Side chain substitutions in a minibinder for arsenate reductase

The target was a bacterial arsenate reductase (glutaredoxin).

Target sequence: MKVTMYGIPNCDTIKKAKKWLSEQNVEFDFHDYRKQGVDSEMITQFCQALGWENVVNKRGTTFRQLSQEQKDGLNEQSAISLLVEQPAMIKRPILLVDGQYHLGFKADQYAAVFA

Starting binder sequence: GPSLEDAKDHVDDFMQELEDAGEESSATEEVMYRALRELPPSAIVRVFRRKENGEISAAQAIAEIERLLRAAQ

The two are predicted to dock like this:
Amino acid sequence: MKVTMYGIPNCDTIKKAKKWLSEQNVEFDFHDYRKQGVDSEMITQFCQALGWENVVNKRGTTFRQLSQEQKDGLNEQSAISLLVEQPAMIKRPILLVDGQYHLGFKADQYAAVFA
Amino acid sequence: GPSLEDAKDHVDDFMQELEDAGEESSATEEVMYRALRELPPSAIVRVFRRKENGEISAAQAIAEIERLLRAAQ
């Protein structure tokens, strides 16, 4: 079973998710969006699996700073371009388990994934 | 010390948490965007570290940010 968690390491939800996996003795790789970077192939896979509208953090500060034209013109391709340039707009964590992607962290969601 | 980027990361994480819990609101978004414009990043990060450490609740974190904004006027 291969497990990869993607995100930014110093945020509360990531710390909770890492702690949960460790307490369940689940080994995982962590992909730091900023230290290791992101590319269009990675983001395309997130968007295809999860829906680009779910992957974009519309509550984030970077999204708020987009012009109304940018917001109105958003689609899968323009979202991928924005997320590659500004990975802080990618919701976190994203968890990849045996080729399946999961968005966010809730303990009951993770328990179901590893059941 | 904490950068504006660090503060934005903490705000973004907090706002996603509220959305996932069904507790997000445009009023809270506005408070957080004001905080990022008007407060030092270190003050923002300090509030969210207290929340992350269990010292204050999400509601208390919002209230503290609001208090800091009032004090900065």

Every structure and every effect on binding described here was computed by a prediction model, not measured.

The first round made D9T and D13P in helix 1 of the starting design, the initial parent. The predicted interface was far worse than the parent's. Binder Asp9 had formed a salt bridge with target Arg34 and a backbone hydrogen bond with target Arg92, while binder Asp13 had hydrogen bonded to the target's Asp12 and Thr13. The variant could not be placed reliably on the target. Proline tends to disrupt helices and threonine carries no charge, so either substitution could have been responsible.

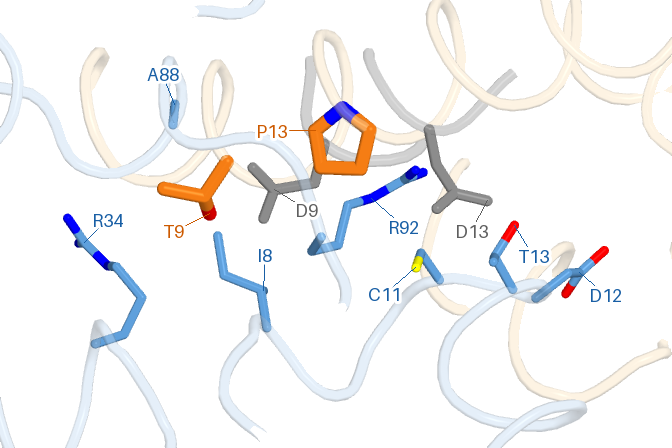
D9T and D13P, with old side chains in gray, new ones in orange, and target residues including Cys11, Thr13, Arg34 and Arg92 in blue. Only one of the repeated predictions is pictured each time, with dashes for its possible hydrogen bonds; the description keeps to bonds found in a majority of the models.

Round two tried D9T alone. The binder was predicted to be far looser than the parent, again with no dependable placement. Threonine here was therefore damaging even without the proline, probably because it gave up the charge pairing with target Arg34.

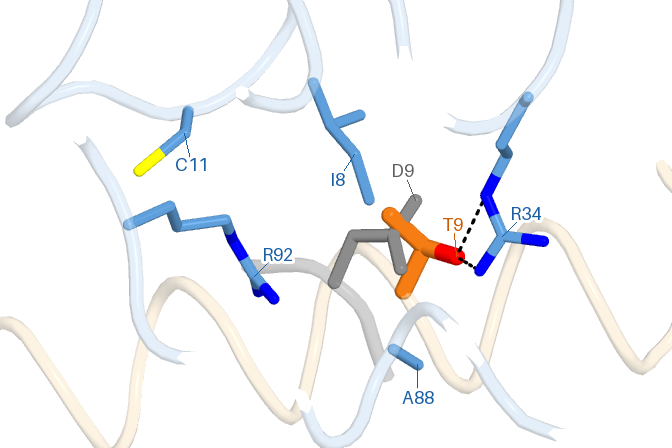
D9T beside target Ile8, Cys11, Arg34, Ala88 and Arg92.

Round three made E24G in the loop after helix 1. The variant was modelled to bind about as well as the parent, and was not kept. Binder Glu24 had rested against target Arg59 and formed a salt bridge with it, whereas glycine only grazed it. The bridge from binder Glu19 to target Lys91 also disappeared, suggesting that neither pair was essential.

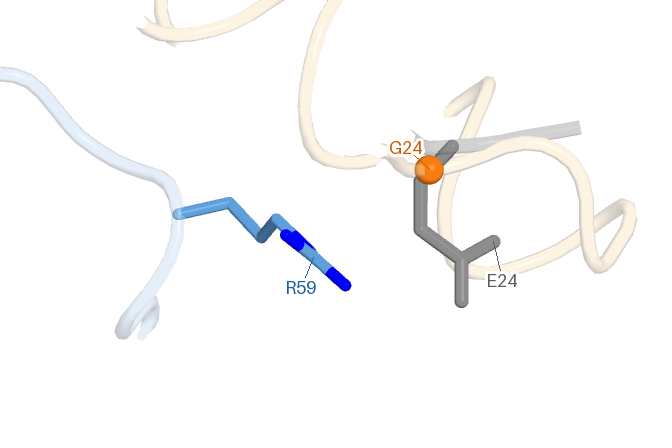
E24G beside target Arg59.

Round four combined D12L and D13L in helix 1. Predicted affinity fell steeply. Binder Asp12 had lain against target Gly60 and made hydrogen bonds involving the backbone with target Asn57 and Thr61. Leucine side chains cannot hydrogen bond as the two aspartates could, but with no trustworthy bound structure, the loss could not be assigned to either position.

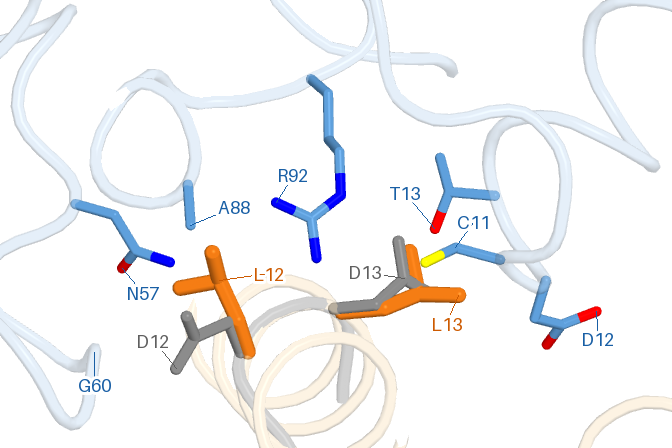
D12L and D13L laid onto the parent's pose, near target Cys11, Thr13, Asn57, Gly60 and Arg92.

Round five introduced Q16Y and E19Y farther along helix 1. The prediction made this binder far inferior to the parent. Binder Gln16 had leaned on target Lys91 and hydrogen bonded to the backbone of target Arg92, and binder Glu19 had paired with the same lysine. No convincing complex emerged, perhaps because two bulky rings fitted poorly at this polar site.

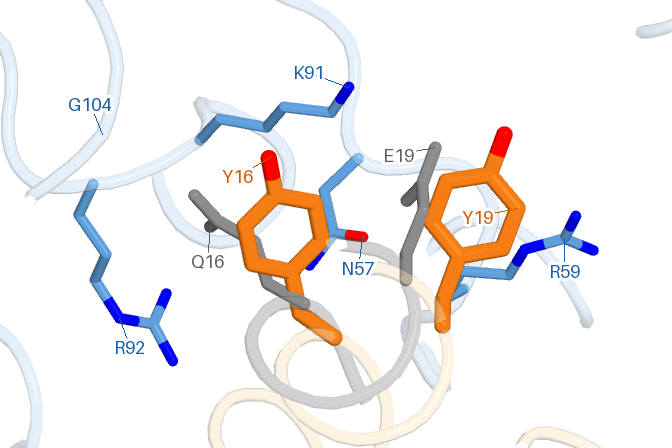
Q16Y and E19Y near target Arg59, Lys91, Arg92 and Gly104.

Round six paired K8A in helix 1 with E52R in helix 3. Binding was expected to be essentially no different, and the parent stayed. Binder position 8 made only glancing contact before and after. At position 52, arginine traded a salt bridge with target Lys15 for one with target Asp12, while bringing its positive charge close to that lysine. With opposite charges neighboring each other on the target, the gain and the cost may have cancelled.

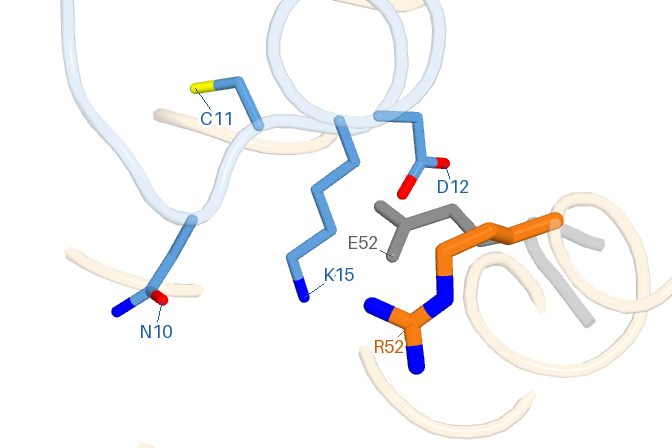
E52R beside target Asn10, Cys11, Asp12 and Lys15.

Round seven made D20M near the end of helix 1 and E24A in the following loop. The computed interface was better than the parent's, and both substitutions were carried forward. Binder Asp20 had made a backbone hydrogen bond with target Lys106, while Met20 settled against target Gly104. Binder Ala24 kept contact with target Arg59 without the salt bridge. Methionine's flexible, nonpolar chain may suit the surface beside a glycine, though neither substitution was tested alone.

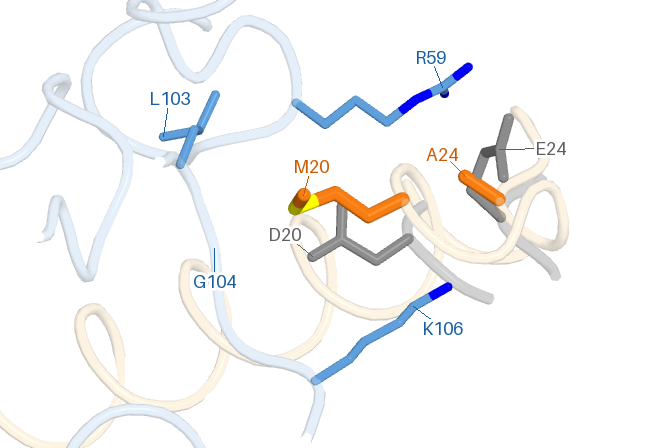
D20M and E24A with target Arg59, Leu103, Gly104 and Lys106.

Round eight reversed a charge in helix 2 with R37D. The binder was predicted to be tighter and became the new parent. Neither residue held a consistent contact with the target in this comparison. Elsewhere, binder Val11 came against target Thr61, and binder Glu30 lost its salt bridge with target Arg64. These contacts did not clearly explain the gain, although an acid might be more welcome than an arginine near Arg64.

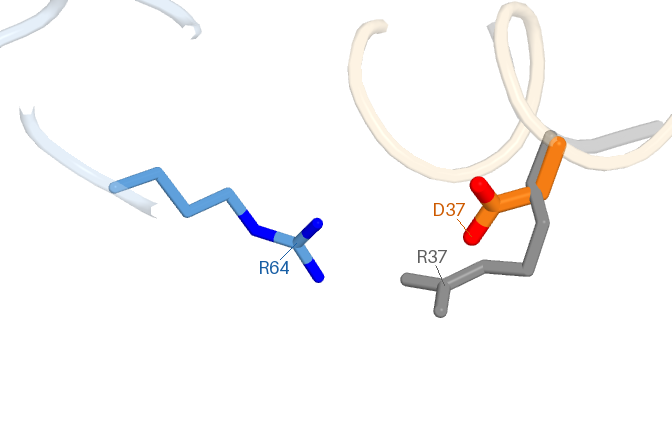
R37D near target Arg64.

Round nine combined H10G in helix 1 with Y33K in helix 2. Versus the parent, the variant was modelled to bind much worse. Binder Tyr33 had hydrogen bonded to the backbone of target Arg59 and lain across target Thr61 and Arg64, whereas lysine merely brushed Arg64. Binder His10 had only skimmed target Asn10 and Cys11, but glycine can destabilize a helix. Either the lost tyrosine contacts or a floppier helix could have mattered.

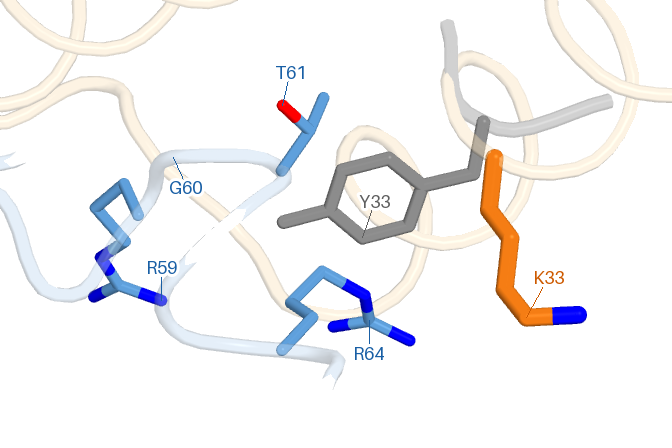
Y33K beside target Arg59, Gly60, Thr61 and Arg64.

Round ten made E17Q in helix 1 and E29D in helix 2. Predicted affinity rose, and both substitutions joined the parent. Binder Glu17 had held a negative charge close to target Asp12, whereas neutral Gln17 hydrogen bonded to that residue and to target Thr13. Binder Asp29 preserved the salt bridge with target Arg59, and binder Lys8 gained hydrogen bonds to target Thr62 and Gln65. Relief of repulsion was a plausible reason, but the result belonged to the pair.

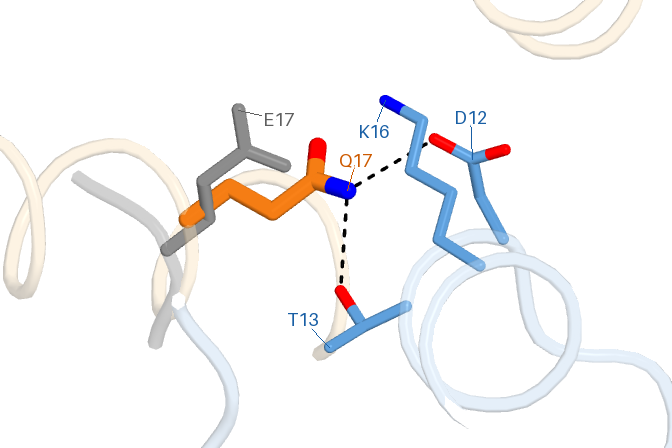
E17Q beside target Asp12, Thr13 and Lys16.

Round eleven tried D12L and M20L, both in helix 1. In the model, they made the binder far inferior to the parent. Binder Asp12 had nestled against target Gly60 and Thr61, hydrogen bonding to the threonine's backbone and side chain. Leu12 touched target Asn57 instead. Binder Leu20 kept methionine's contact with target Lys106 but lost target Gly104, and binder Lys8 lost its hydrogen bonds. Both variants containing D12L had now fared badly, which cast suspicion on it without isolating it.

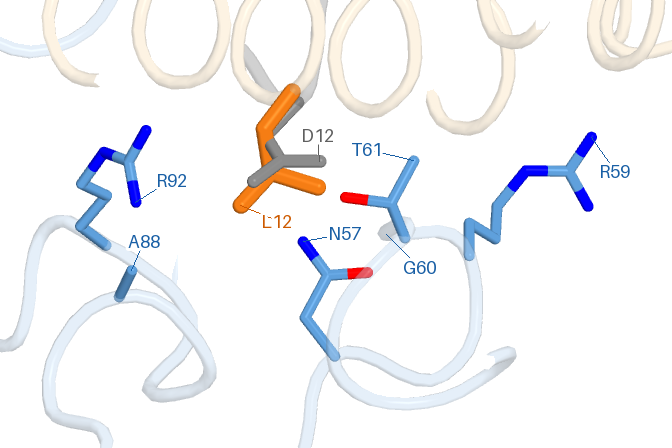
D12L among target Asn57, Arg59, Gly60 and Thr61.

Round twelve made E5K and D12N in helix 1. Binding was expected to be much weaker. Binder Lys5 replaced a salt bridge to target Arg34 with two positive charges close together. Binder Asn12 still bonded to the backbone of target Thr61, but lost the side chain hydrogen bond and the snug fit of aspartate. Repulsion, a poorer hold on that target loop, or both could have explained the drop.

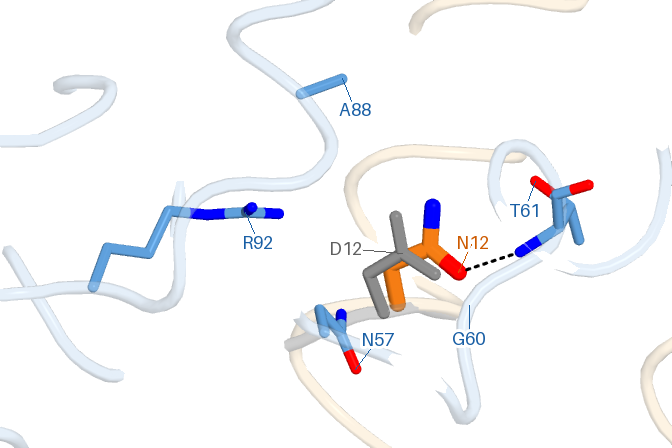
D12N among target Asn57, Gly60, Thr61, Ala88 and Arg92.

Round thirteen tested V11A in helix 1. The predicted interface was about equal to that of the parent, which was retained. Binder Val11 had rested on target Thr61, and alanine scarcely reached it, so this contact apparently contributed little.

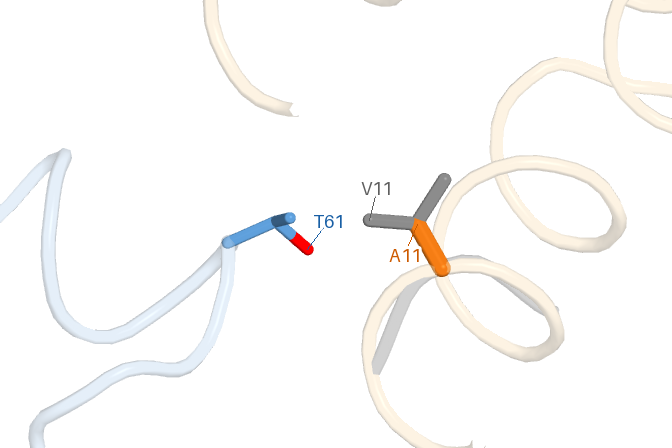
V11A beside target Thr61.

Round fourteen combined D13L in helix 1 with L36I in helix 2. The binder was computed to be tighter, and the variant became the parent. Binder Asp13 had made hydrogen bonds at the price of sitting near the like-charged target Asp12. Leu13 instead fitted against target Cys11, Thr13, Ile14 and Arg92. Binder Asp6 and Asp9 gained hydrogen bonds to target Asn10, while binder Gln17 lost its bonds and binder Ile36 largely withdrew from target Thr61. Nonpolar packing without repulsion probably suited position 13, although L36I could have contributed. The result also pointed toward D12L as the likelier problem in round four.

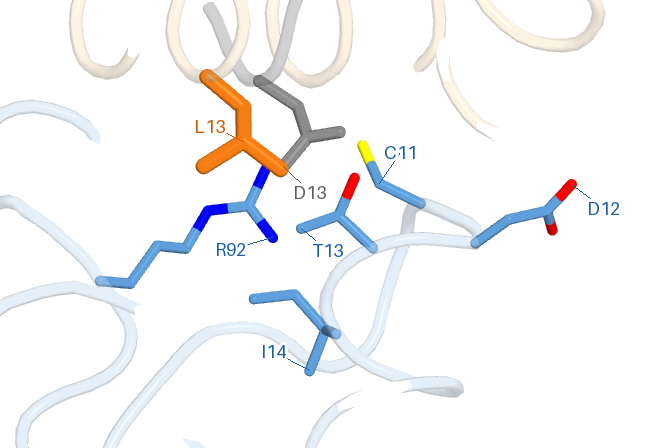
D13L among target Cys11, Asp12, Thr13, Ile14 and Arg92.

Round fifteen made K8S and L13I in helix 1. The variant was predicted to bind far worse than the parent. Binder Ile13 kept target Cys11 and Arg92 but lost target Thr13 and Ile14, and binder Ser8 only grazed target Thr61, where lysine had rested. Isoleucine branches closer to the backbone than leucine and may have filled the site less well. The earlier tolerance of K8A supported that reading, though it came from another pair on another parent.

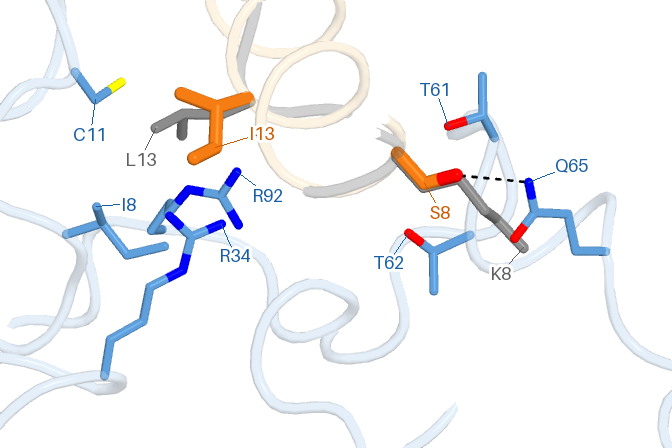
L13I and K8S, with the old binder laid onto the new pose, near target Cys11, Thr61, Thr62, Gln65 and Arg92.

Round sixteen paired Q16Y in helix 1 with N53Y in helix 3. Computed affinity fell sharply, and the model found no reliable bound arrangement. Binder Gln16 had engaged target Lys91 and Arg92, and binder Asn53 had hydrogen bonded to target Asp12. As in round five, tyrosine may have been too large for position 16, but it again arrived with a second substitution.

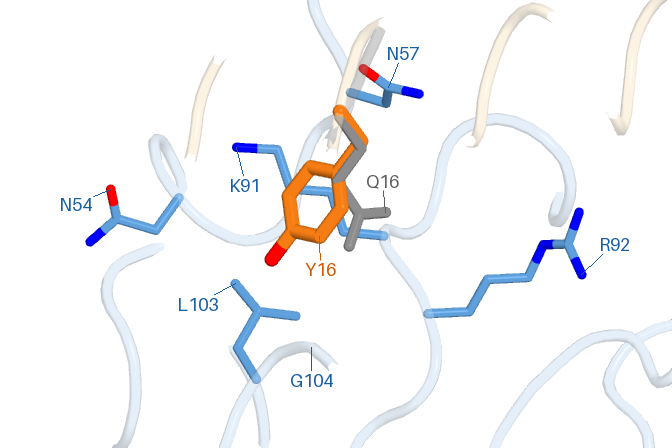
Q16Y laid onto the parent's pose, near target Asn57, Lys91, Arg92 and Leu103.

Round seventeen made D9E in helix 1 and A24L in the loop. Binding was expected to be much weaker than the parent's. Binder Glu9 kept the salt bridge with target Arg34 but lost aspartate's hydrogen bonds with target Asn10 and Arg92, and binder Glu5 lost its own bridge to Arg34. Binder Leu24 stayed against target Arg59 and added a backbone hydrogen bond. Taken with D9T, this suggested that position 9 needed both the charge and the short reach of aspartate, though a cost from A24L could not be excluded.

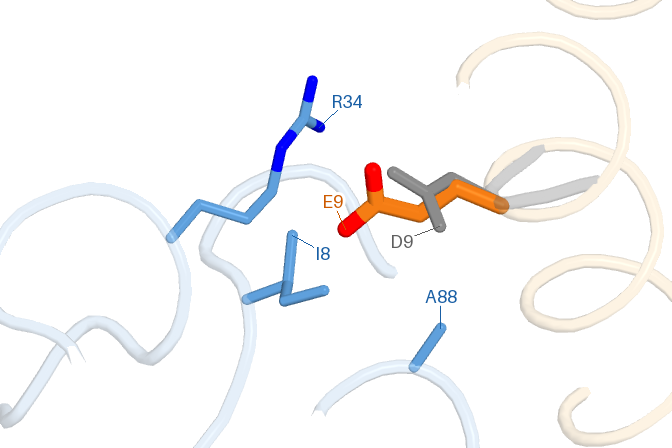
D9E, with the old binder laid onto the new pose, beside target Ile8, Arg34 and Ala88.

The best design overall came from round fourteen and carried D13L, E17Q, D20M, E24A, E29D, L36I and R37D. Its interface was modelled with confidence, and it was predicted to bind far better than the start.

Final binder sequence: GPSLEDAKDHVDLFMQQLEMAGEASSATDEVMYRAIDELPPSAIVRVFRRKENGEISAAQAIAEIERLLRAAQ

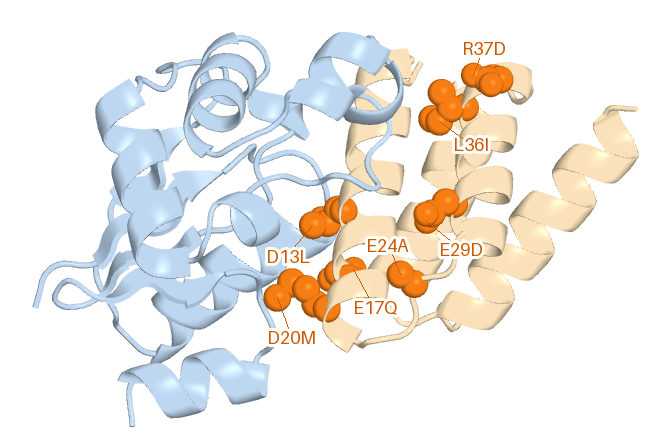
The whole final complex, with the target in pale blue, the binder in pale orange, and side chains that differ from the start as orange spheres.

The predictions favored an interface carried mainly by binder helix 1. They preferred aspartate at position 9, facing target Asn10, Arg34 and Arg92, and aspartate at position 12, against target Gly60 and Thr61. Alongside these, the best design had leucine at 13 reaching target Ile14, glutamine at 16 by target Lys91 and Arg92, an acid at 5 for target Arg34, a neutral side chain at 17, and methionine at 20 against target Leu103 and Gly104. On helix 2, binder Tyr33 spanned target Arg59 and Arg64, which in the final model formed salt bridges with binder Asp29 and Asp37, respectively. Binder positions 11 and 24 tolerated small side chains.

The predictions disfavored threonine at binder position 9. With less certainty, because the substitutions came in pairs, they also argued against glutamate at 9, leucine or asparagine at 12, proline or isoleucine at 13, tyrosine at 16, glycine at 10, and lysine at 5 or 33, where it faced the target's arginines.